Student: The target is an HNH domain-containing protein from Bacteroidales: MTQYESIHQKFLLYLEKNVRTFSVEEREALVHFAETQLVDYIRTYFIPHFGKLYAKTDAALYQDLRNKVNTKPEAKAENEACEGRYSMALKYYAAFLQSAIFKGKEKVKLMAGEAKACQDPLLPVEEAALTEGKLHQVSLTKHERNQALRQLCLKHYGYTCQVCGMNFEAVYGKLGKNYIEVHHINPIAETDGEHVLDPKTGLIPLCSNCHSMIHRGKNGRVLTPEELKAILHQQ

The starting design is an 85-residue minibinder: QSFNILNNEEEKEELLIALLVLADRLSRSDDIREVFEMLEIIFYVYAVESEELYELYKEFEANKDNMDREDMADIIRKIINILLQ

Predicted complex (target, then binder):
Amino acid sequence: MTQYESIHQKFLLYLEKNVRTFSVEEREALVHFAETQLVDYIRTYFIPHFGKLYAKTDAALYQDLRNKVNTKPEAKAENEACEGRYSMALKYYAAFLQSAIFKGKEKVKLMAGEAKACQDPLLPVEEAALTEGKLHQVSLTKHERNQALRQLCLKHYGYTCQVCGMNFEAVYGKLGKNYIEVHHINPIAETDGEHVLDPKTGLIPLCSNCHSMIHRGKNGRVLTPEELKAILHQQ
Amino acid sequence: QSFNILNNEEEKEELLIALLVLADRLSRSDDIREVFEMLEIIFYVYAVESEELYELYKEFEANKDNMDREDMADIIRKIINILLQ
Repeated sequence: MTQYESIHQKFLLYLEKNVRTFSVEEREALVHFAETQLVDYIRTYFIPHFGKLYAKTDAALYQDLRNKVNTKPEAKAENEACEGRYSMALKYYAAFLQSAIFKGKEKVKLMAGEAKACQDPLLPVEEAALTEGKLHQVSLTKHERNQALRQLCLKHYGYTCQVCGMNFEAVYGKLGKNYIEVHHINPIAETDGEHVLDPKTGLIPLCSNCHSMIHRGKNGRVLTPEELKAILHQQ
Repeated sequence: QSFNILNNEEEKEELLIALLVLADRLSRSDDIREVFEMLEIIFYVYAVESEELYELYKEFEANKDNMDREDMADIIRKIINILLQ
């Protein structure tokens, strides 16, 4: 689906949820009108070089244009001849551009990005930090959260040890299917209490041998995967 | 043929992480209104992209005026399960 097709479908969804008096045909007609005749109208009376509707997604532009419809006699007359359809299209498109439906993917992306930067409460928290949260133990358990993160890690890397290349299914057949351990690259103790929640860079699948070896650094230090891989290749 | 978020790994990861944030906030906050509002946004954006999410959205819409924390946790869990199939 192209970016233009995606915005088109979201505009239809916006109208469906927010203008309940419109039939399916009326919503489709309004969106088509906005994409075609409204663009020609804007180009004719207000912005001679106006391009495609979805190339300009600043709601303030369309609010301003709607306010200007009655300031030009020819634009006003054309709008009245179609029972205010240009004004209506400007109103609904501007409202759509301000809506959660249009902006919602950016909000999801922002929330995920803040969590990845270790500035969000996705960090593992002490049970004591849940003192009032004891009343809220109905949310995801720590186990359910860790299982979700594990599965995302394994979808990214597959079931292959990222240090030595071991695959348990390749060696043990069905017995080894969907089996591998998952290691936290940056545990809390090593990051000044900050965590990065990123399954691609914070978690890594390791076979049981490499997972045991990665914890054998001097003075109990956890090796990086790169350090362990370098040791392995020296052999 | 329906658009399916399960075919866009970047968006799936972003949504999964956001759902984990919401689950954590649901367990820590006395005010669950933010979690509810974000669930509405998630459904408005992604329900057109998955038949399974659309069916869950209908359940959400039917019950949204009477949802408590356990209901929201169940919805978050169901969305995560759909993404991890």

How does it sit?

Tutor: All structures and outcomes here are computed, not measured. Binder helices 1 and 2 lie against the target helix bearing K105, V108 and M111, with binder E11 and E49 forming salt bridges to K105. Helix 4 and part of helix 1 reach a second target patch, around L140 to L152. This design is our first reference, and any mutant that beats the reference replaces it.

Student: Binder L20 touches target R145 and L149, L22 touches target M111, and Y46 touches target K105. I'm thinking about L20E, L22I and Y46R. Worth it?

Tutor: Probably not; binding is predicted to fall. No reliable pose emerges. Putting charges at two packing positions may be costly, but the mutations can't be judged separately.

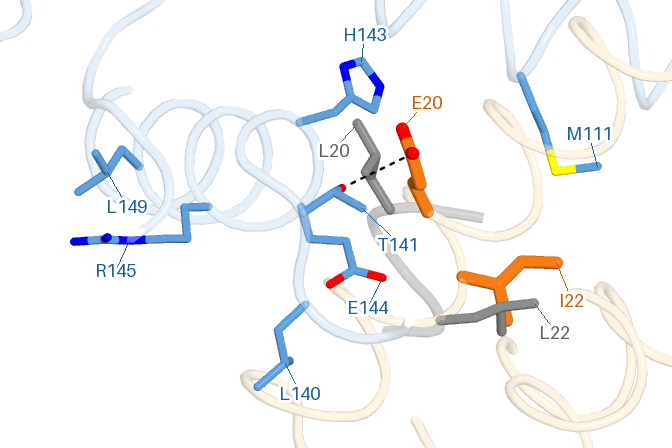
L20E and L22I near target M111, R145 and L149, with old side chains gray, new ones orange and target residues blue. Each close-up shows one of several predicted models, with close polar atoms joined by dashes; the description keeps to bonds found in a majority of the models.

Student: L84, on binder helix 4, rests against target A148 and Q151. Assuming L84Q were built, would it beat the reference?

Tutor: Probably not; it is expected to fall short. Its placement is uncertain, perhaps because polar glutamine replaces leucine's hydrophobic packing poorly.

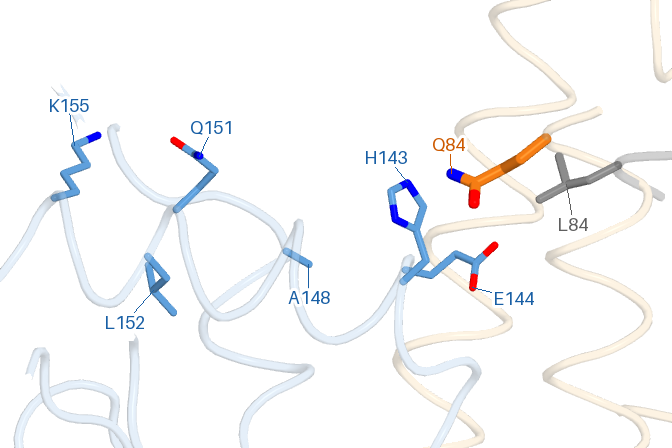
L84Q beside target A148, Q151 and L152.

Student: Binder loop residue L26 only grazes target H136 and S139. True or false: L26F strengthens binding.

Tutor: False; predicted binding gets weaker. The mutant has no dependable pose, and such faint original contacts don't explain why.

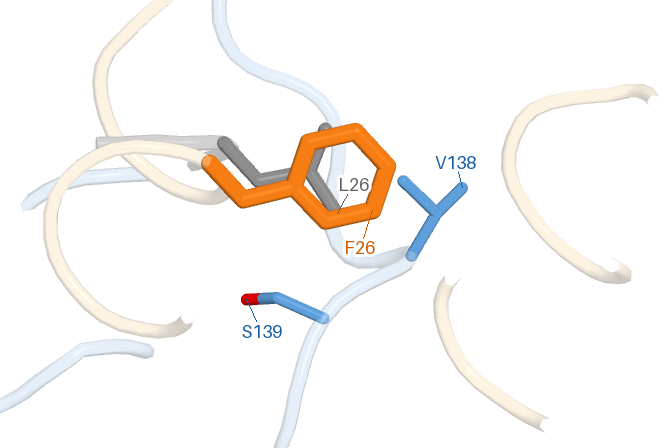
L26F near target V138 and S139.

Student: Binder K12 lies near the like-charged target K155, V45 on helix 2 meets target G104 and K105, and L84 meets target A148 and Q151. If K12R, V45A and L84Q were made, would binding suffer?

Tutor: No, predicted binding actually improves, and all three carry forward. The pose shifts: R12 has no lasting contact, and Q84 just brushes target L130. A45 keeps valine's partners and adds a backbone hydrogen bond to target K10. Binder I41, Y46 and V48 gain target K107, V108 and Q9 respectively, while contacts with target M1, K116 and L152 are lost. Alanine may let helix 2 settle closer, though V45A isn't isolated.

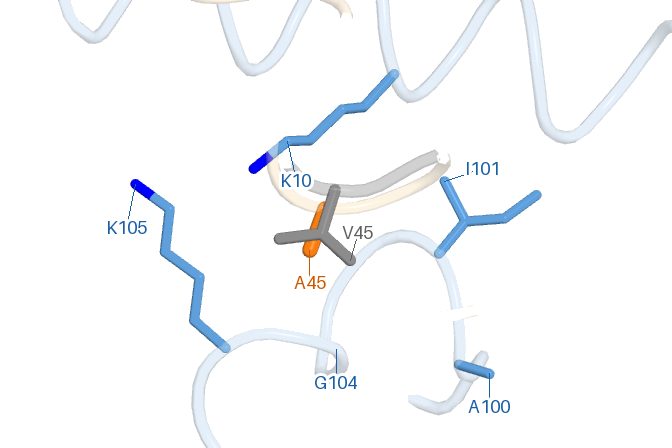
V45A among target K10, G104 and K105.

Student: Y46, on binder helix 2, now lies against target K105 and V108. Is Y46Q worth making?

Tutor: Probably not; binding is predicted to fall sharply, with no trustworthy pose. Glutamine probably can't replace a broad ring covering valine and lysine's hydrocarbon stem.

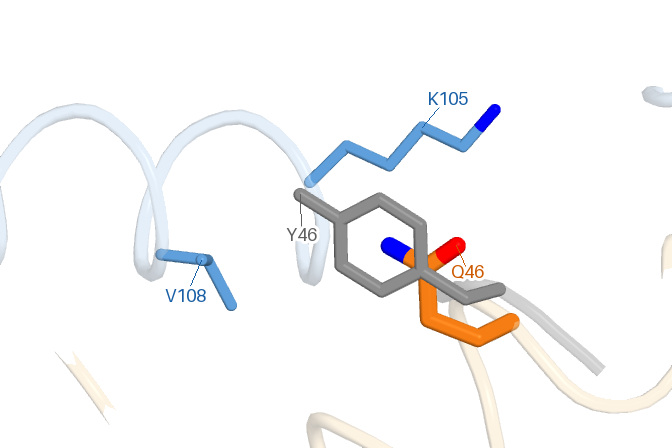
Y46Q beside target K105 and V108.

Student: Binder loop residue R25 skims target M111, while E49 on helix 2 hydrogen-bonds to target S6 and pairs with K105. Would a mutant with R25V and E49P beat the reference?

Tutor: Probably not; it is expected to fall far short, and can't be placed reliably. I suspect proline, which removes the charge and can distort the helix, but R25V may contribute.

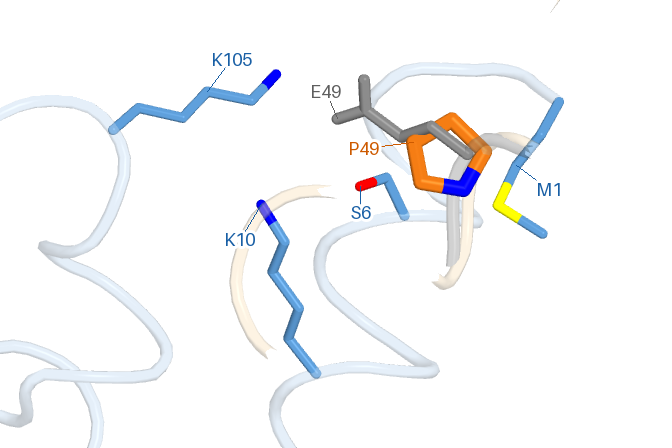
E49P laid onto the earlier design's pose, near target S6, K10 and K105.

Student: Binder L22 contacts target M111, Y44 contacts target K17 and I101, and R77 on helix 4 now has no steady partner. True or false: L22R, Y44F and R77I strengthen binding.

Tutor: False; computed binding gets much weaker, with no clear pose. Charged arginine may suit the methionine patch poorly, though losing tyrosine's hydroxyl or changing helix 4 could also matter.

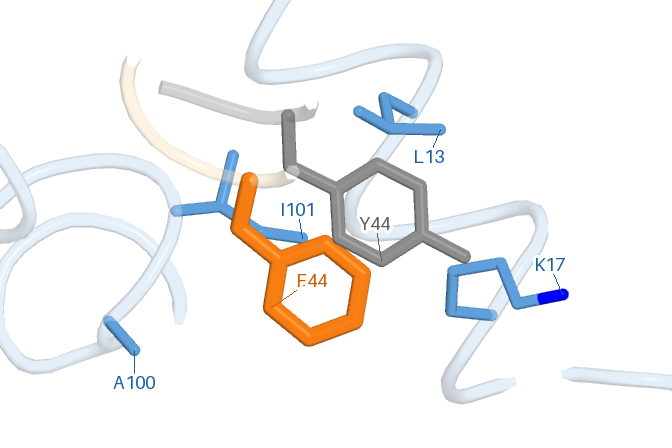
Y44F near target L13, K17 and I101.

Student: E14, on binder helix 1, touches target K109 and A112, Y44 touches target K17 and I101, and N81 on helix 4 has no stable contact. Would binding suffer with E14D, Y44D and N81R?

Tutor: No, it is predicted to hold steady, so the reference stays. In a shifted pose, D14 adds a salt bridge to target K116, and D44 forms one with target K17 while touching A100 and I101. Binder R81 stays free, and E49 loses its bond to target S6. Gains and losses may cancel.

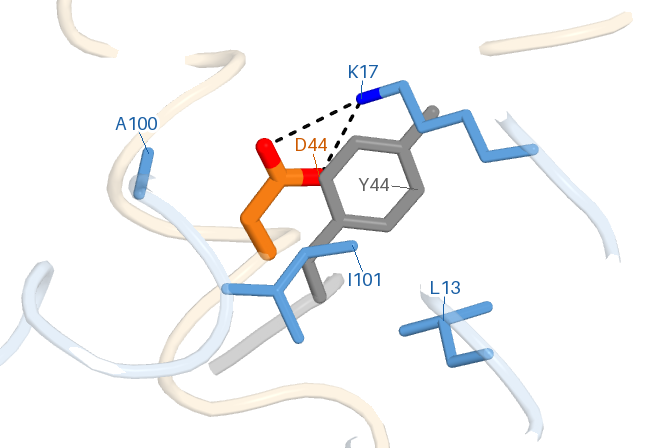
Y44D near target L13, K17, A100 and I101.

Student: A18, on binder helix 1, sits against target M111. I'm considering A18L. Worth it?

Tutor: Probably, yes. A gain in binding is predicted, and A18L joins the reference. Leucine reaches both target M111 and A112, plausibly covering that nonpolar surface better. As the pose shifts, binder Y44 gains target A100, although binder E14, L15 and I17 lose some packing.

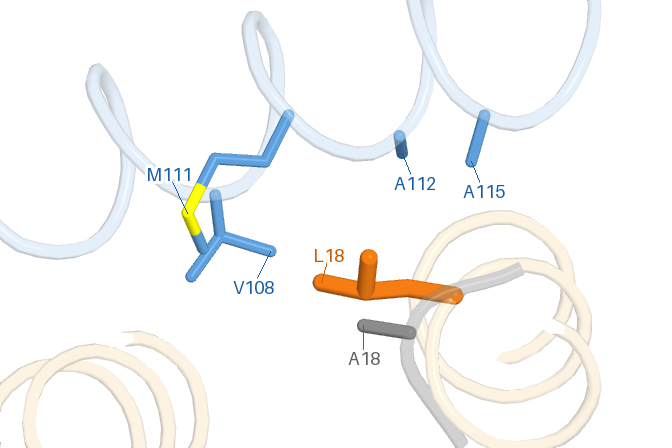
A18L among target V108, M111, A112 and A115.

Student: Binder A45 nestles against target G104 and K105, with its backbone bond to target K10. If A45I were built, would it beat the reference?

Tutor: Probably not; it falls far short in the predictions, without a convincing pose. Target glycine lets a helix approach closely, and branched isoleucine probably wedges the two apart. That fits the earlier gain when valine gave way to alanine.

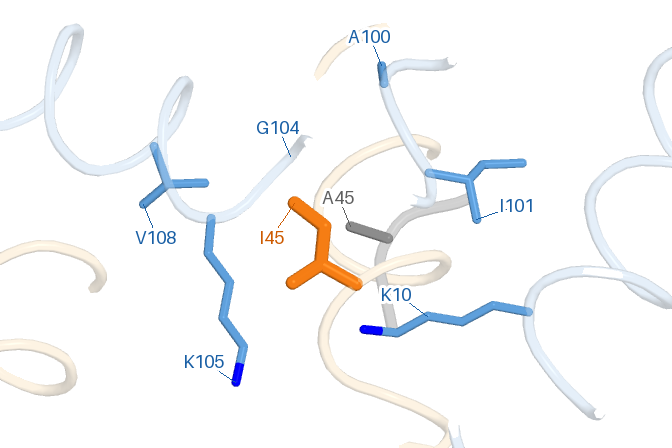
A45I among target K10, G104 and K105.

Student: Binder E14 touches target A112, M38 on helix 2 touches target M111, and I79 on helix 4 has no regular target partner. True or false: E14D, M38F and I79L strengthen binding.

Tutor: False; modelled binding is essentially unchanged, so none is kept. The pose shifts, D14 and F38 retain those partners, and L79 gains none. Binder D14 and E9 form salt bridges to target K116 and K155 respectively, which may add little if exposed to water.

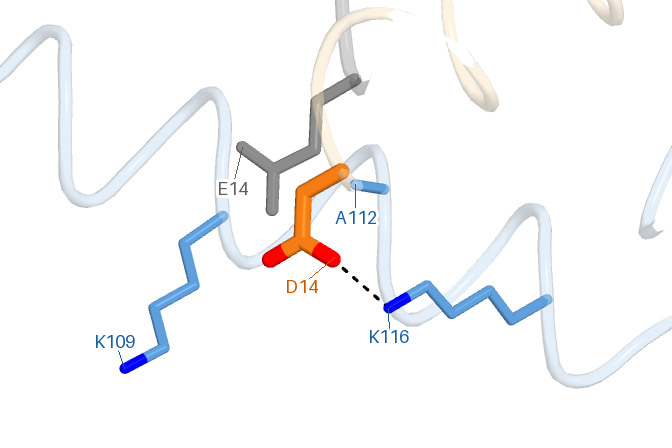
E14D near target K109, A112 and K116.

Student: Binder Y44 covers target K17, A100 and I101, while Q84 brushes target L130. If Y44D and Q84L were made, would binding suffer?

Tutor: Yes, predicted binding suffers badly. The pose shifts, and L84 regains target A148 and Q151. D44 pairs with target K17 and keeps I101 but loses A100. The missing ring may outweigh the gains, though this pair can't establish that.

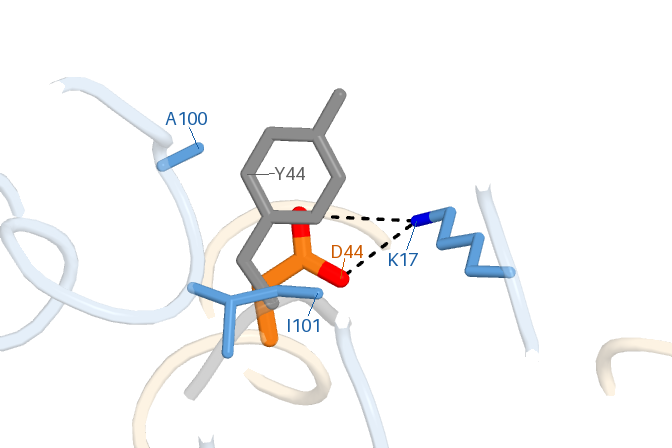
Y44D beside target K17, A100 and I101.

Student: On binder helix 1, E11 forms a salt bridge with target K105, and E13 has no firm contact. Y46 lies against target K105 and V108. Are E11R, E13L and Y46R worth trying?

Tutor: Probably not; a steep drop is predicted. The binder adopts a different pose, with L13 on target P199 and neither arginine engaged. Positive charges around target K105 probably repel it.

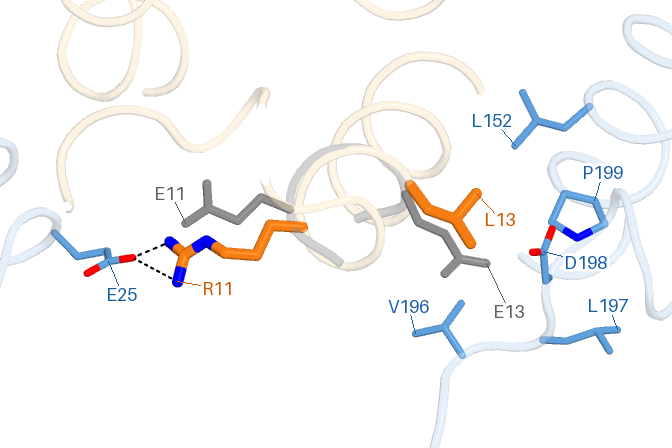
E13L and E11R, with the old binder laid onto the new pose, near target L152, D198 and P199.

Student: L20, on binder helix 1, now only grazes target E126. Would L20Q beat the reference?

Tutor: Probably not; they're expected to be even, so leucine stays. The pose shifts and Q20 holds no contact, suggesting this position now matters little.

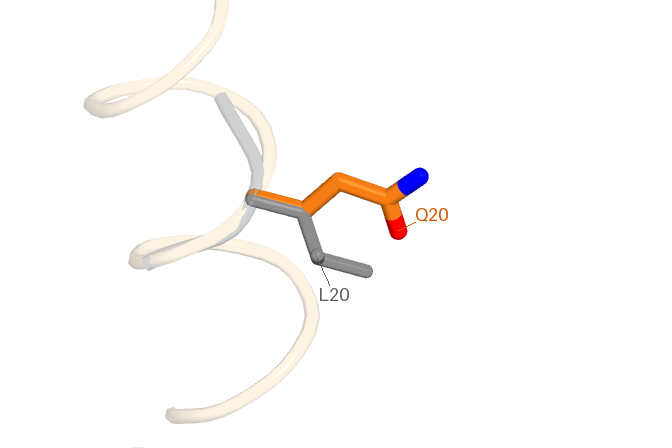
L20Q, with the old binder laid onto the new pose and no target residue close enough to draw.

Student: V21, on binder helix 1, touches target A115, and binder loop residue K64 sits near the like-charged target K17. True or false: V21P with K64R strengthens binding.

Tutor: True, predicted binding improves, and both carry forward. P21 has no steady contact and R64 remains near target K17, so their own contacts don't explain it. In the shifted pose, binder E14 gains a salt bridge to target K109, and binder I17 reaches target A115. Proline might reshape helix 1, but neither mutation is isolated.

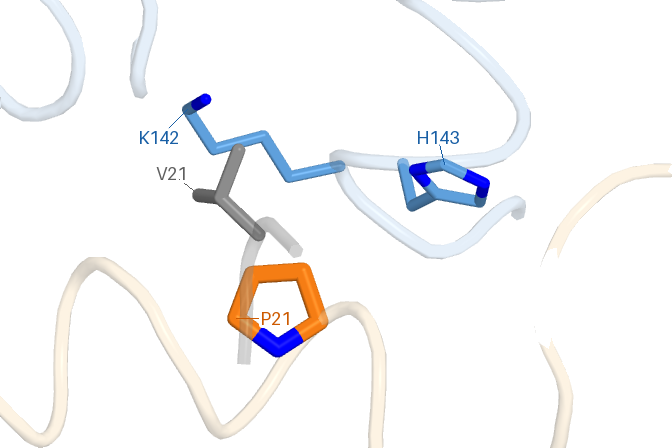
V21P, with the old binder laid onto the new pose, near target K142 and H143.

Student: Binder Y44 now hydrogen-bonds to target K17, besides packing against K17, A100 and I101. If Y44D alone were made, would binding suffer?

Tutor: Yes, a large loss is predicted. The pose shifts, and D44 forms a salt bridge with target K17 while still touching A100 and I101. A small charged group probably can't match the ring's packing. The earlier even result with Y44D may reflect its companion mutations or its different reference.

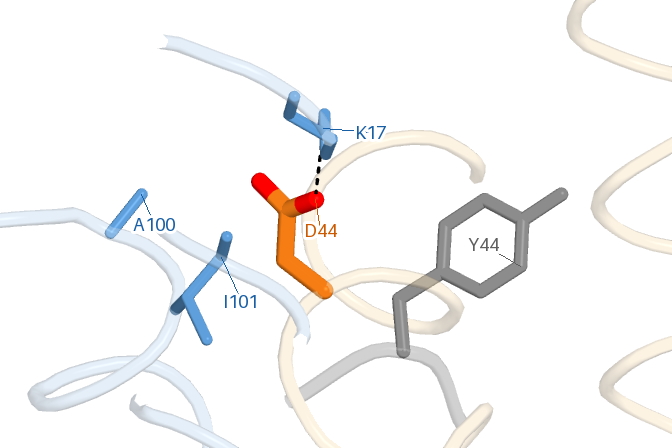
Y44D with target K17, A100 and I101.

Student: Which design is best overall?

Tutor: The one carrying K12R, A18L, V21P, V45A, K64R and L84Q. It has a confidently modelled interface and is predicted to bind far better than the start: QSFNILNNEEEREELLILLLPLADRLSRSDDIREVFEMLEIIFYAYAVESEELYELYKEFEANRDNMDREDMADIIRKIINILQQ

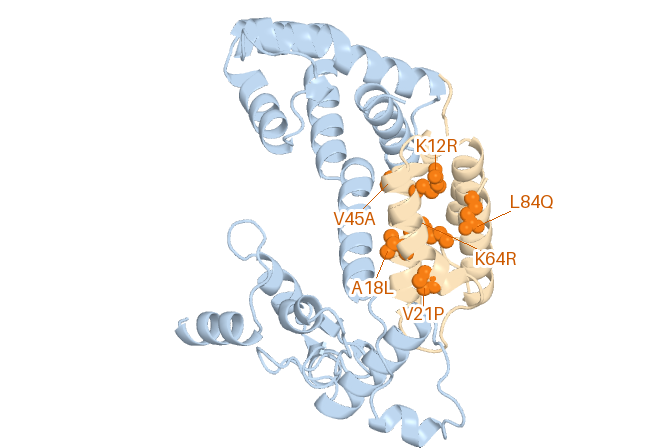
The whole final complex, with the target pale blue, the binder pale orange and side chains that differ from the start as orange spheres.

Student: So what does this target want from a binder?

Tutor: The predictions favor a close fit to the helical target surface formed by S6 to K17 and I101 to A115. Binder helix 2 carries much of it, with small alanine at 45 against target G104, flanked by tyrosines at 44 and 46 and hydrophobic I41 and V48. Target M111 suits nonpolar partners, especially leucine at binder position 18, alongside M38. Around that core, acidic side chains meet lysines: binder E11 and E49 pair with target K105, binder E10 and E14 with target K109, and binder E61 with target K17.

The predictions argue against bulk at binder position 45 and against trading either tyrosine for a smaller polar residue. Less certainly, since these came in combinations, they disfavor arginine at binder positions 11, 22 and 46, and proline at 49. They favor keeping the aromatic packing over exchanging it for another salt bridge.